# Fitting a minibinder to an ArsR-family regulator

How does a small helical protein grip a surface made largely of short side chains, polar groups and positive charges? Such a site offers little oily area to bury, and water competes for every hydrogen bond. That is the problem posed by our target, an ArsR-family transcriptional regulator from Pseudomonadota.

Target sequence: MKNMPPEALEEVAGYFQVLAEPTRLRILNILREGERNVGELAQMCGYTAANVSRHLSLMTKHGLVAREGRGTSVYYRFADESVFALCDLVCDNIARQLQRSAASRALFSVAPVAH

Starting minibinder, 94 residues: SSKKEKEMVKLLEKIVEIVAKYAEKSPEFKKLFKLKKKVIKAYGDEKKFKKLFDKAAAYYYEMDEEVIKESGISKSDLKELKKLFDKAVDLHDS

Predicted structure:
Amino acid sequence: MKNMPPEALEEVAGYFQVLAEPTRLRILNILREGERNVGELAQMCGYTAANVSRHLSLMTKHGLVAREGRGTSVYYRFADESVFALCDLVCDNIARQLQRSAASRALFSVAPVAH
Amino acid sequence: SSKKEKEMVKLLEKIVEIVAKYAEKSPEFKKLFKLKKKVIKAYGDEKKFKKLFDKAAAYYYEMDEEVIKESGISKSDLKELKKLFDKAVDLHDS
């Protein structure tokens, strides 16, 4: 992100703010497996269709998902695979941090030995 | 609860009040107005209310920015409308 103008930094920050929500991450994971309409996403996420629609609106505006009308239904898909490459990198880093934290915590705590 | 139900009706009535201002000149706001009136009328019928509320919310959130601009809605009314819709959805989920 070298030499980015302030306006570009605001666009990047907005993109990450949309990703920084567990429900929207769950929606992306579901869409990785195939296209879905709002009703299907609501059922799979356990949220109201109104709430899912609000999340999808934000995701569409920031280019994380795309929608397509099919007759009387609107279907959503992920917009680009780059979001998954980003999320996979972050998940790998978090997993390494958790492994280090677990090792540190084992040194200073009395944990039951599972048999 | 009775408090949650009273708060929801107030939010929906405020939404209808704003949307009505633009319903005559904007076909999309006219449809939103009609949907929101149906939601209010369904109050007390839990299954029907939920279905209509979700339909109206989806219609609102799926409006294109161009459609919103063409409605002639003022910046202050748009800001308040967004706030009211978000509050109503939060209350609906709780």

Nothing here is measured at the bench: the structures and all effects on binding are computed. Each candidate carries one mutation and is compared with the parent, the best design so far.

## 1. Glutamate in place of Asp54

Asp54, in the binder's third helix, rests against target Ala49 and hydrogen-bonds to the backbone of target Ala50. What happens if we keep the charge and lengthen the side chain by one carbon?

Prediction: The candidate is expected to bind more weakly, and the parent stays. No reliable bound arrangement emerges, but the longer acid may overshoot its backbone partner.

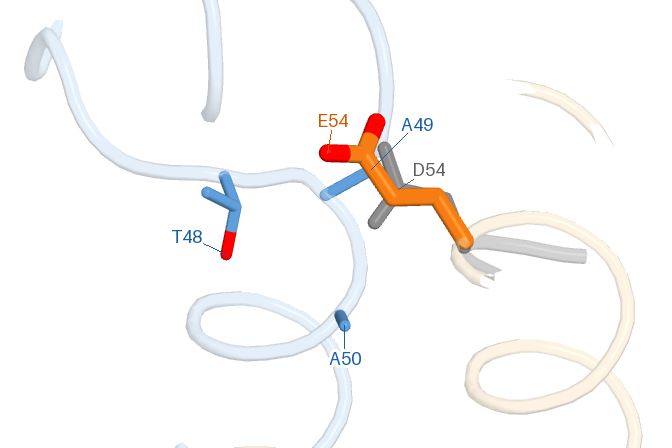
Glutamate (new, orange) in place of Asp54 (old, gray), with target Thr48, Ala49 and Ala50 in blue. In every panel, a dashed line is a polar contact in that particular model; the discussion ignores those that don't recur across predictions.

## 2. Lysine in place of Val89

Val89, in the binder's fifth helix, nestles against target Ala50, Asn51 and Arg54. How does a long, positive side chain fare here?

Prediction: Predicted affinity decreases sharply, and the binder cannot be placed with confidence. Lysine probably crowds a snug spot while bringing its charge close to the target's arginine.

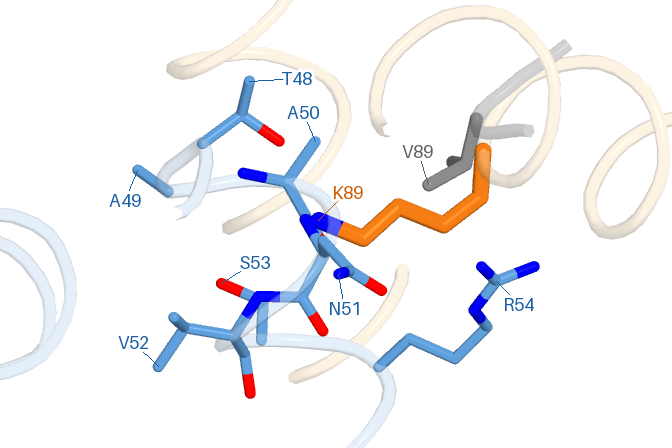
Lysine in place of Val89, laid onto the parent's pose beside target residues Thr48 through Arg54.

## 3. Proline in place of Asp90

Asp90, also in the binder's fifth helix, forms a salt bridge with target Arg54. What follows from exchanging it for a rigid, uncharged ring?

Prediction: This candidate is predicted to bind more tightly and becomes the parent. Proline makes no lasting target contact. Binder Glu62 now touches target Val38, while binder Tyr61 loses its backbone hydrogen bond to target Ser57, and binder Asp86 loses its hydrogen bond and salt bridge to target Arg54. These changes do not explain the gain.

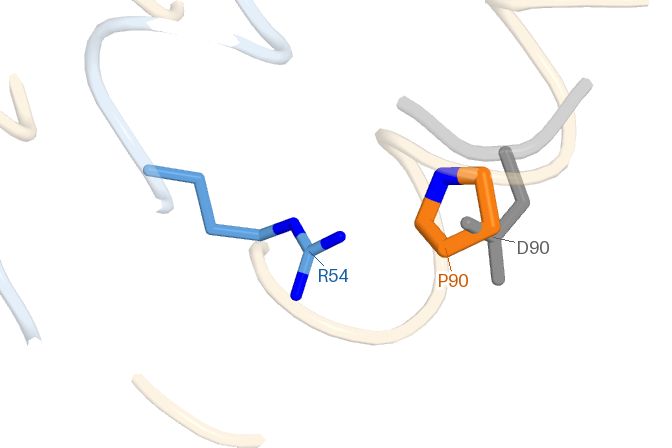
Proline in place of Asp90, with target Arg54.

## 4. Leucine in place of Asp64

Asp64 lies in the loop after the binder's third helix and, in this parent, only grazes target Arg67. What does a hydrophobic residue do there?

Prediction: The mutation is expected to hurt. Leucine also just brushes the arginine, binder His92 leaves target Thr48, and binder Lys82 approaches the like charge of target Lys61. An acid may suit this positive neighborhood even without close contact.

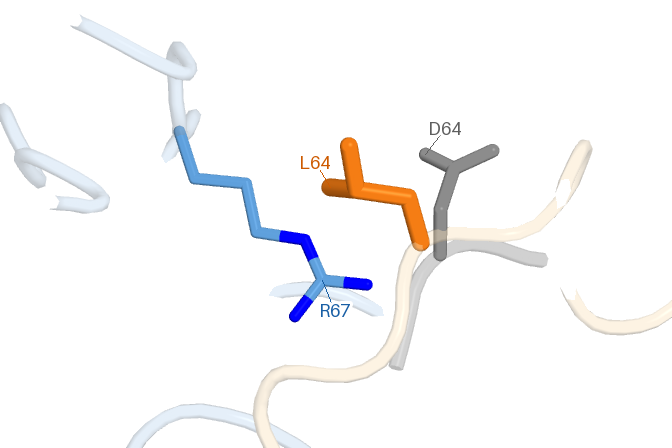
Leucine in place of Asp64, with target Arg67.

## 5. Glutamate in place of Tyr61

Tyr61, in the binder's third helix, lies across target Ser53, Arg54 and Ser57. Which suits that patch, an aromatic ring or an acid?

Prediction: With glutamate, the binder is predicted to bind far more weakly and has no dependable pose. The ring likely supplies a broad packing surface that a flexible acid cannot replace, even near an arginine.

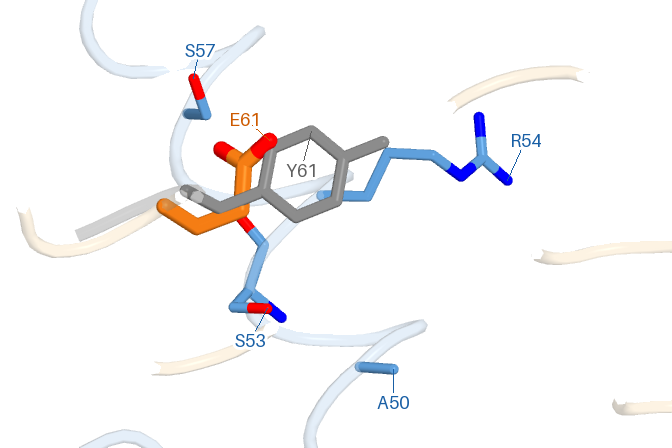
Glutamate in place of Tyr61, laid onto the parent's pose with target Ala50, Ser53, Arg54 and Ser57.

## 6. Methionine in place of Asp54

In the current parent, binder Asp54 touches target Ala49 and hydrogen-bonds to the backbone of target Ala49 and Ala50. How do these alanines receive a flexible, nonpolar neighbor?

Prediction: Predicted affinity falls steeply, and the complex is too uncertain to read. Methionine is a poor hydrogen-bond acceptor, so it presumably leaves the target's backbone without a good partner.

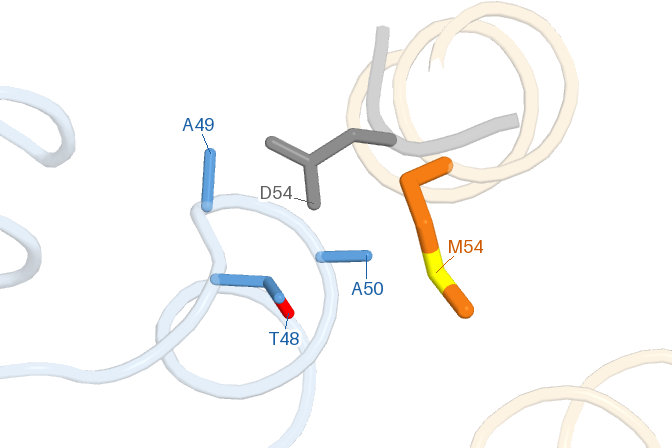
Methionine in place of Asp54, with target Thr48, Ala49 and Ala50.

## 7. Phenylalanine in place of Met63

Binder Met63, in the loop following the third helix, makes only glancing contact with target Arg67. What comes of putting an aromatic ring there?

Prediction: Weaker binding is expected, with no trustworthy placement of the binder. So faint a contact does not explain the result, though a stiff ring might disturb the loop's shape.

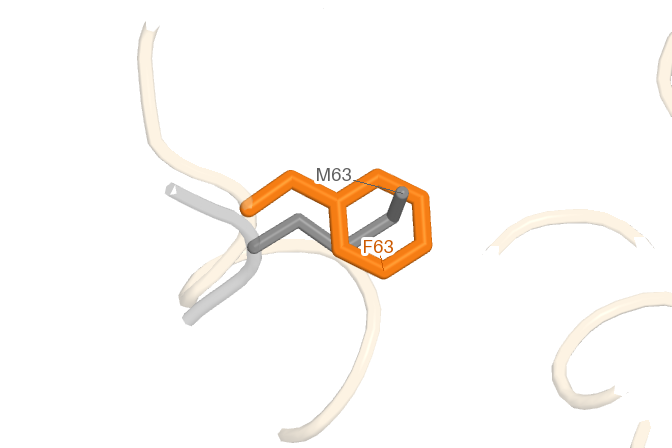
Phenylalanine in place of Met63, with no target residue near enough to draw.

## 8. Tyrosine in place of Ala58

Ala58, in the binder's third helix, sets its methyl group against target Ala49. What does a much larger side chain bring?

Prediction: Predicted affinity decreases. Tyrosine reaches target Val38 as well as Ala49, and new polar links join binder Asp54 to target Thr48 and binder Glu62 to target Ser53 and Arg67. However, binder Asp54, Ala57 and Glu62 lose their packing against target Ala49, Ala50 and Val74, respectively. The ring seems to wedge its neighbors out of position.

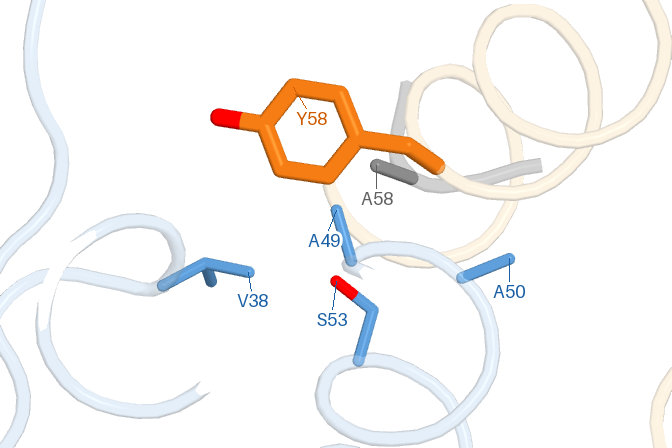
Tyrosine in place of Ala58, with target Val38, Ala49, Ala50 and Ser53.

## 9. Tyrosine in place of Asp54

Binder Asp54 holds the backbone of target Ala49 and Ala50 through hydrogen bonds. How does a ring tipped with a hydroxyl compare?

Prediction: The mutation is expected to hurt badly, and no convincing complex results. With glutamate and methionine also behind aspartate, this position appears to need both short reach and a good acceptor.

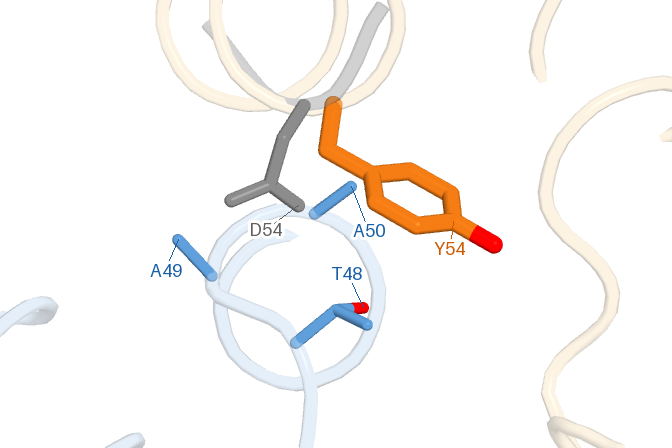
Tyrosine in place of Asp54, with target Thr48, Ala49 and Ala50.

## 10. Valine in place of Ala58

Binder Ala58 touches only Ala49 on the target. What happens with a compact, branched side chain?

Prediction: Predicted affinity increases greatly, and this candidate, carrying Val58 and Pro90, becomes the parent. Valine contacts target Ala49 and Ser53. Binder Tyr61 and Met63 gain backbone hydrogen bonds to target Arg67, although binder Glu62 parts from target Val38. Valine plausibly fills a space that alanine leaves open and tyrosine overfills.

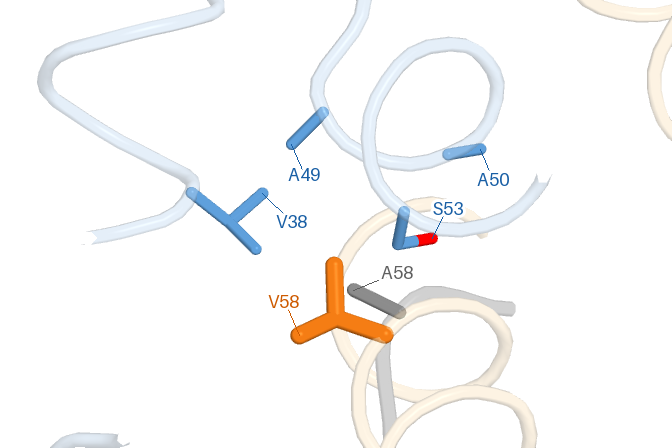
Valine in place of Ala58, with target Val38, Ala49, Ala50 and Ser53.

## 11. Isoleucine in place of Asp64

In this parent, the binder's loop residue Asp64 forms a salt bridge with target Arg67. How does a branched hydrocarbon fare instead?

Prediction: The candidate is predicted to bind more weakly. Isoleucine finds no stable partner on the target, binder Met63 loses its backbone bond to target Arg67, and binder Val89 slips off target Asn51. As with leucine, the missing negative charge is a likely cause.

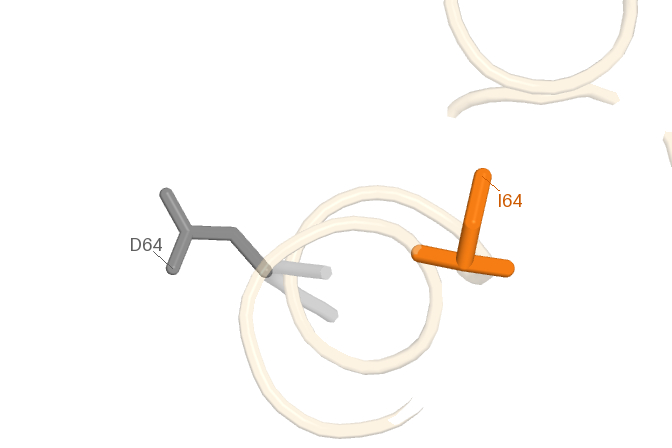
Isoleucine in place of Asp64, with the parent laid onto the new pose and no target residue close enough to draw.

## 12. Methionine in place of Glu62

Glu62 ends the binder's third helix. It touches target Val74, hydrogen-bonds to target Tyr76 and makes a backbone hydrogen bond to target Arg67. What if a nonpolar chain of similar length takes over?

Prediction: A large drop in affinity is predicted. Methionine keeps the backbone bond and packs against target Val38 and Val74, but the bond to Tyr76 disappears. Binder Tyr61 and Met63 lose their bonds to target Arg67, and binder Phe53 leaves target Ala50. The carboxylate may hold this whole stretch in register.

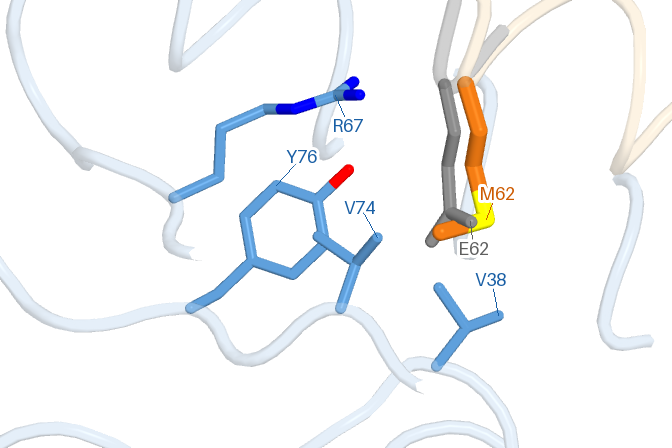
Methionine in place of Glu62, with target Val38, Arg67, Val74 and Tyr76.

## 13. Arginine in place of Lys82

Lys82, in the binder's fifth helix, has no persistent contact with the target. Does the kind of positive group matter?

Prediction: Predicted affinity is about the same, so the parent stays. Arginine sits near the like charge of target Lys61, apparently at little cost, perhaps because water screens the pair.

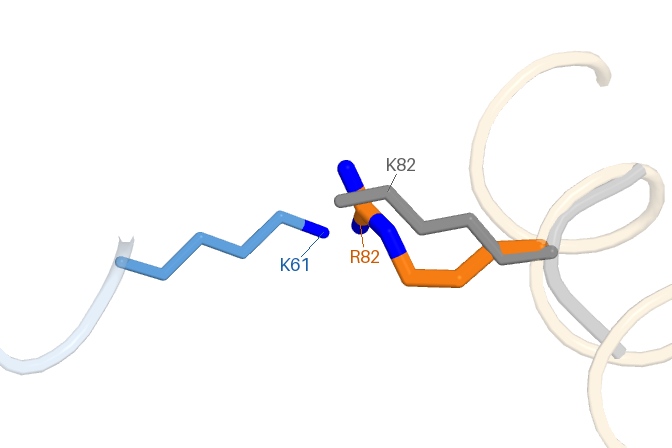
Arginine in place of Lys82, with target Lys61.

## 14. Valine in place of Glu62

Binder Glu62 combines hydrogen bonds to target Arg67 and Tyr76 with packing against target Val74. What does a short hydrophobic residue make of these surroundings?

Prediction: Binding is expected to be much weaker. Valine retains the backbone bond and the Val74 contact but cannot hydrogen-bond to Tyr76. Binder Phe53 again leaves target Ala50, and binder Tyr61 loses its bond to target Arg67. Nonpolar residues of different shapes thus both point to the lost carboxylate as the probable cause.

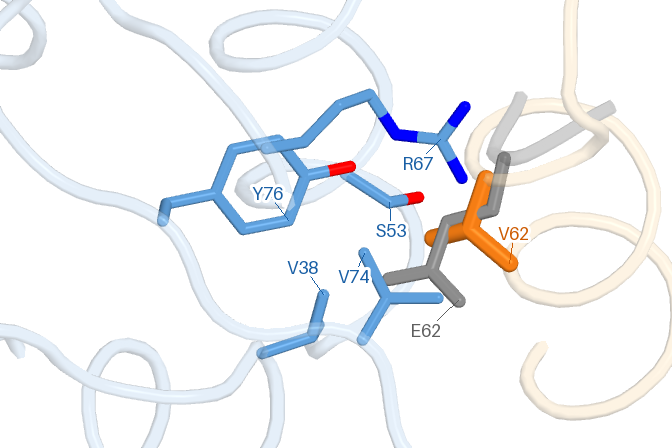
Valine in place of Glu62, with target Val38, Ser53, Arg67, Val74 and Tyr76.

## 15. Glutamine in place of Asp93

Near the end of the binder's fifth helix, Asp93 touches and hydrogen-bonds to target Thr48 and Asn51. What changes with a longer, neutral amide?

Prediction: The mutation is expected to make little difference and is not carried forward. Glutamine keeps only the packing against Asn51. The lost hydrogen bonds may be worth little near the chain's end, where water could replace them.

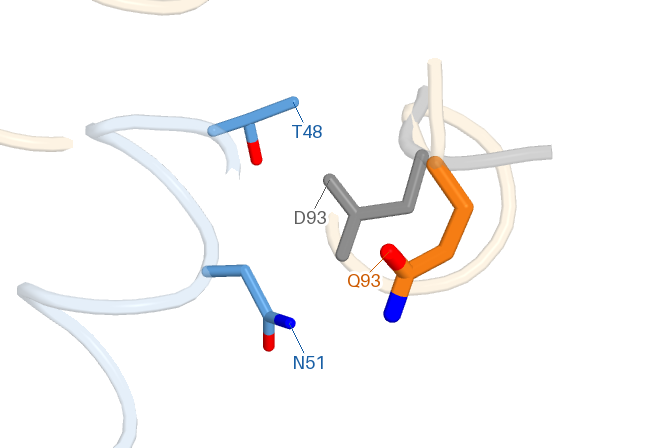
Glutamine in place of Asp93, with target Thr48 and Asn51.

## 16. Serine in place of Ala57

Ala57, in the binder's third helix, sits against target Ala50. What is the effect of adding a hydroxyl?

Prediction: Predicted binding is essentially unchanged, and alanine stays. Serine keeps the contact, while binder His92 loses touch with target Thr48. Either small side chain seems to fit.

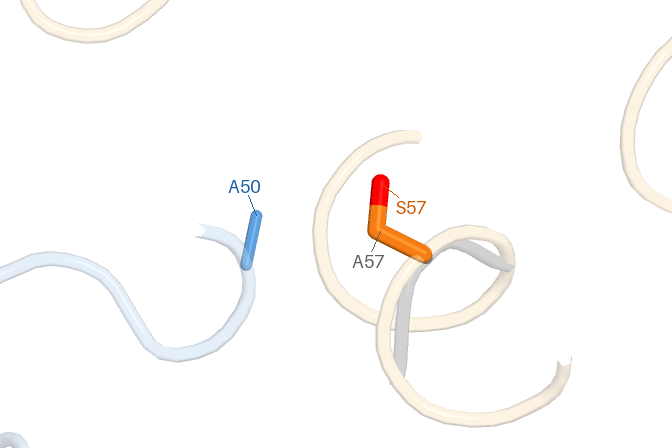
Serine in place of Ala57, with target Ala50.

## 17. Lysine in place of Val89

Binder Val89 still meets target Ala50, Asn51 and Arg54. How does lysine fare now that the parent carries Val58 and Pro90?

Prediction: Once more the candidate is predicted to bind far more weakly, with no settled position on the target. The repeat suggests a local mismatch of size or charge that neither inherited mutation relieves.

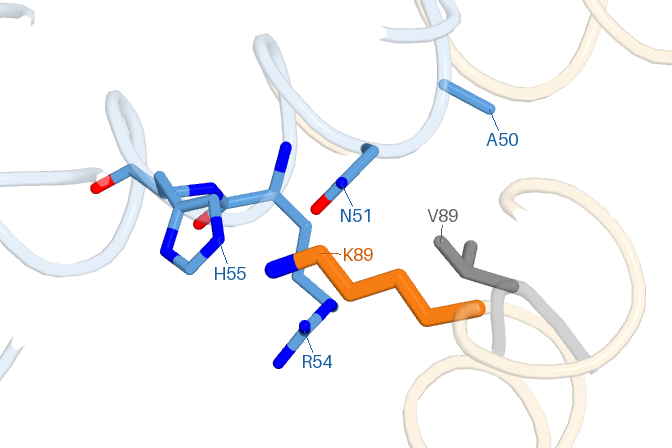
Lysine in place of Val89, laid onto the parent's pose with target Ala50, Asn51, Arg54 and His55.

## 18. Aspartate in place of Pro90

Binder Pro90 makes no sustained contact with the target. What happens when the original aspartate returns, with binder Val58 now present?

Prediction: The mutation is expected to help, and this candidate becomes the parent. Asp90 restores the salt bridge to target Arg54, and binder Asp86 regains its backbone hydrogen bond to that arginine. Binder Glu62 adds packing against target Tyr76, while binder His92 and Asp93 lose theirs against target Thr48.

The salt bridge alone cannot explain this, since proline is preferred when binder position 58 is alanine. Valine there may seat the binder so that the bridge is worth more.

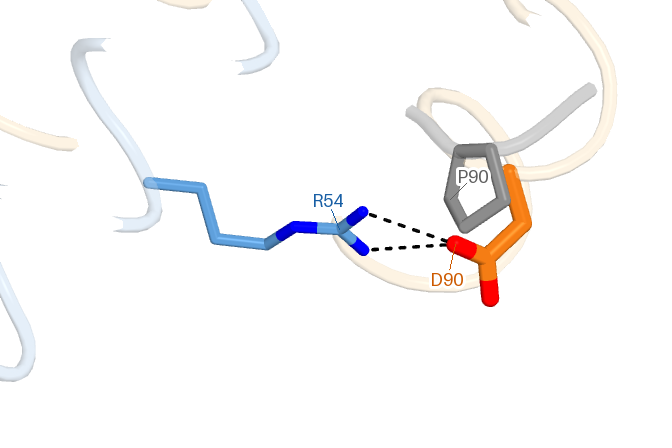
Aspartate in place of Pro90, with target Arg54.

## 19. Isoleucine in place of Leu91

Leu91, in the binder's fifth helix, has no regular partner on the target. Does moving its branch point alter anything?

Prediction: Predicted affinity holds roughly steady, and the parent is kept. Isoleucine does not engage the target either, which probably accounts for the indifference.

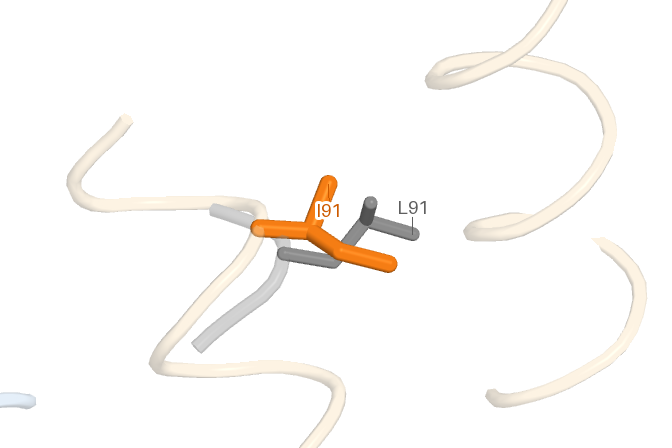
Isoleucine in place of Leu91, with no target residue near enough to draw.

## What this target wants from a binder

The best design overall is candidate 18: SSKKEKEMVKLLEKIVEIVAKYAEKSPEFKKLFKLKKKVIKAYGDEKKFKKLFDKAAVYYYEMDEEVIKESGISKSDLKELKKLFDKAVDLHDS

It is predicted to bind far more tightly than the start, with a confidently modelled interface. Because binder position 90 returns to aspartate, the only net mutation is valine in place of Ala58, which in this complex touches target Val38, Ala49 and Ser53.

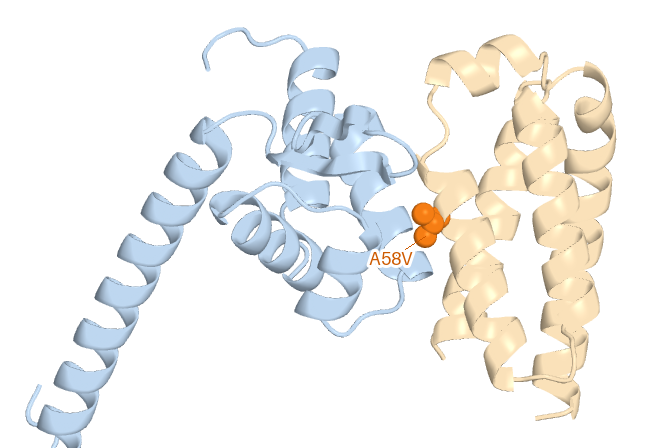
The final complex, with the target pale blue, the binder pale orange and Val58, the side chain that differs from the start, as orange spheres.

The predictions favor packing matched in size to the target's helical surface. On the binder, that means a medium hydrophobic side chain at 58, where valine beats both alanine and tyrosine, an aromatic Tyr61 across target Ser53, Arg54 and Ser57, and a compact Val89 against target Ala50, Asn51 and Arg54.

They also favor precisely placed acids on the binder: short Asp54 at the backbone of target Ala50, Glu62 reaching target Tyr76, and Asp64 beside target Arg67. Binder Asp90, paired with target Arg54, is preferred to proline once Val58 is present, so a choice made in one parent deserves retesting in another. Binder positions 57, 82, 91 and 93 tolerate the modest mutations tried.

The predictions argue against longer side chains at binder position 54, bulky rings at 58 or 63, glutamate at 61, lysine at 89, and trading the acids at 62 and 64 for hydrophobic residues.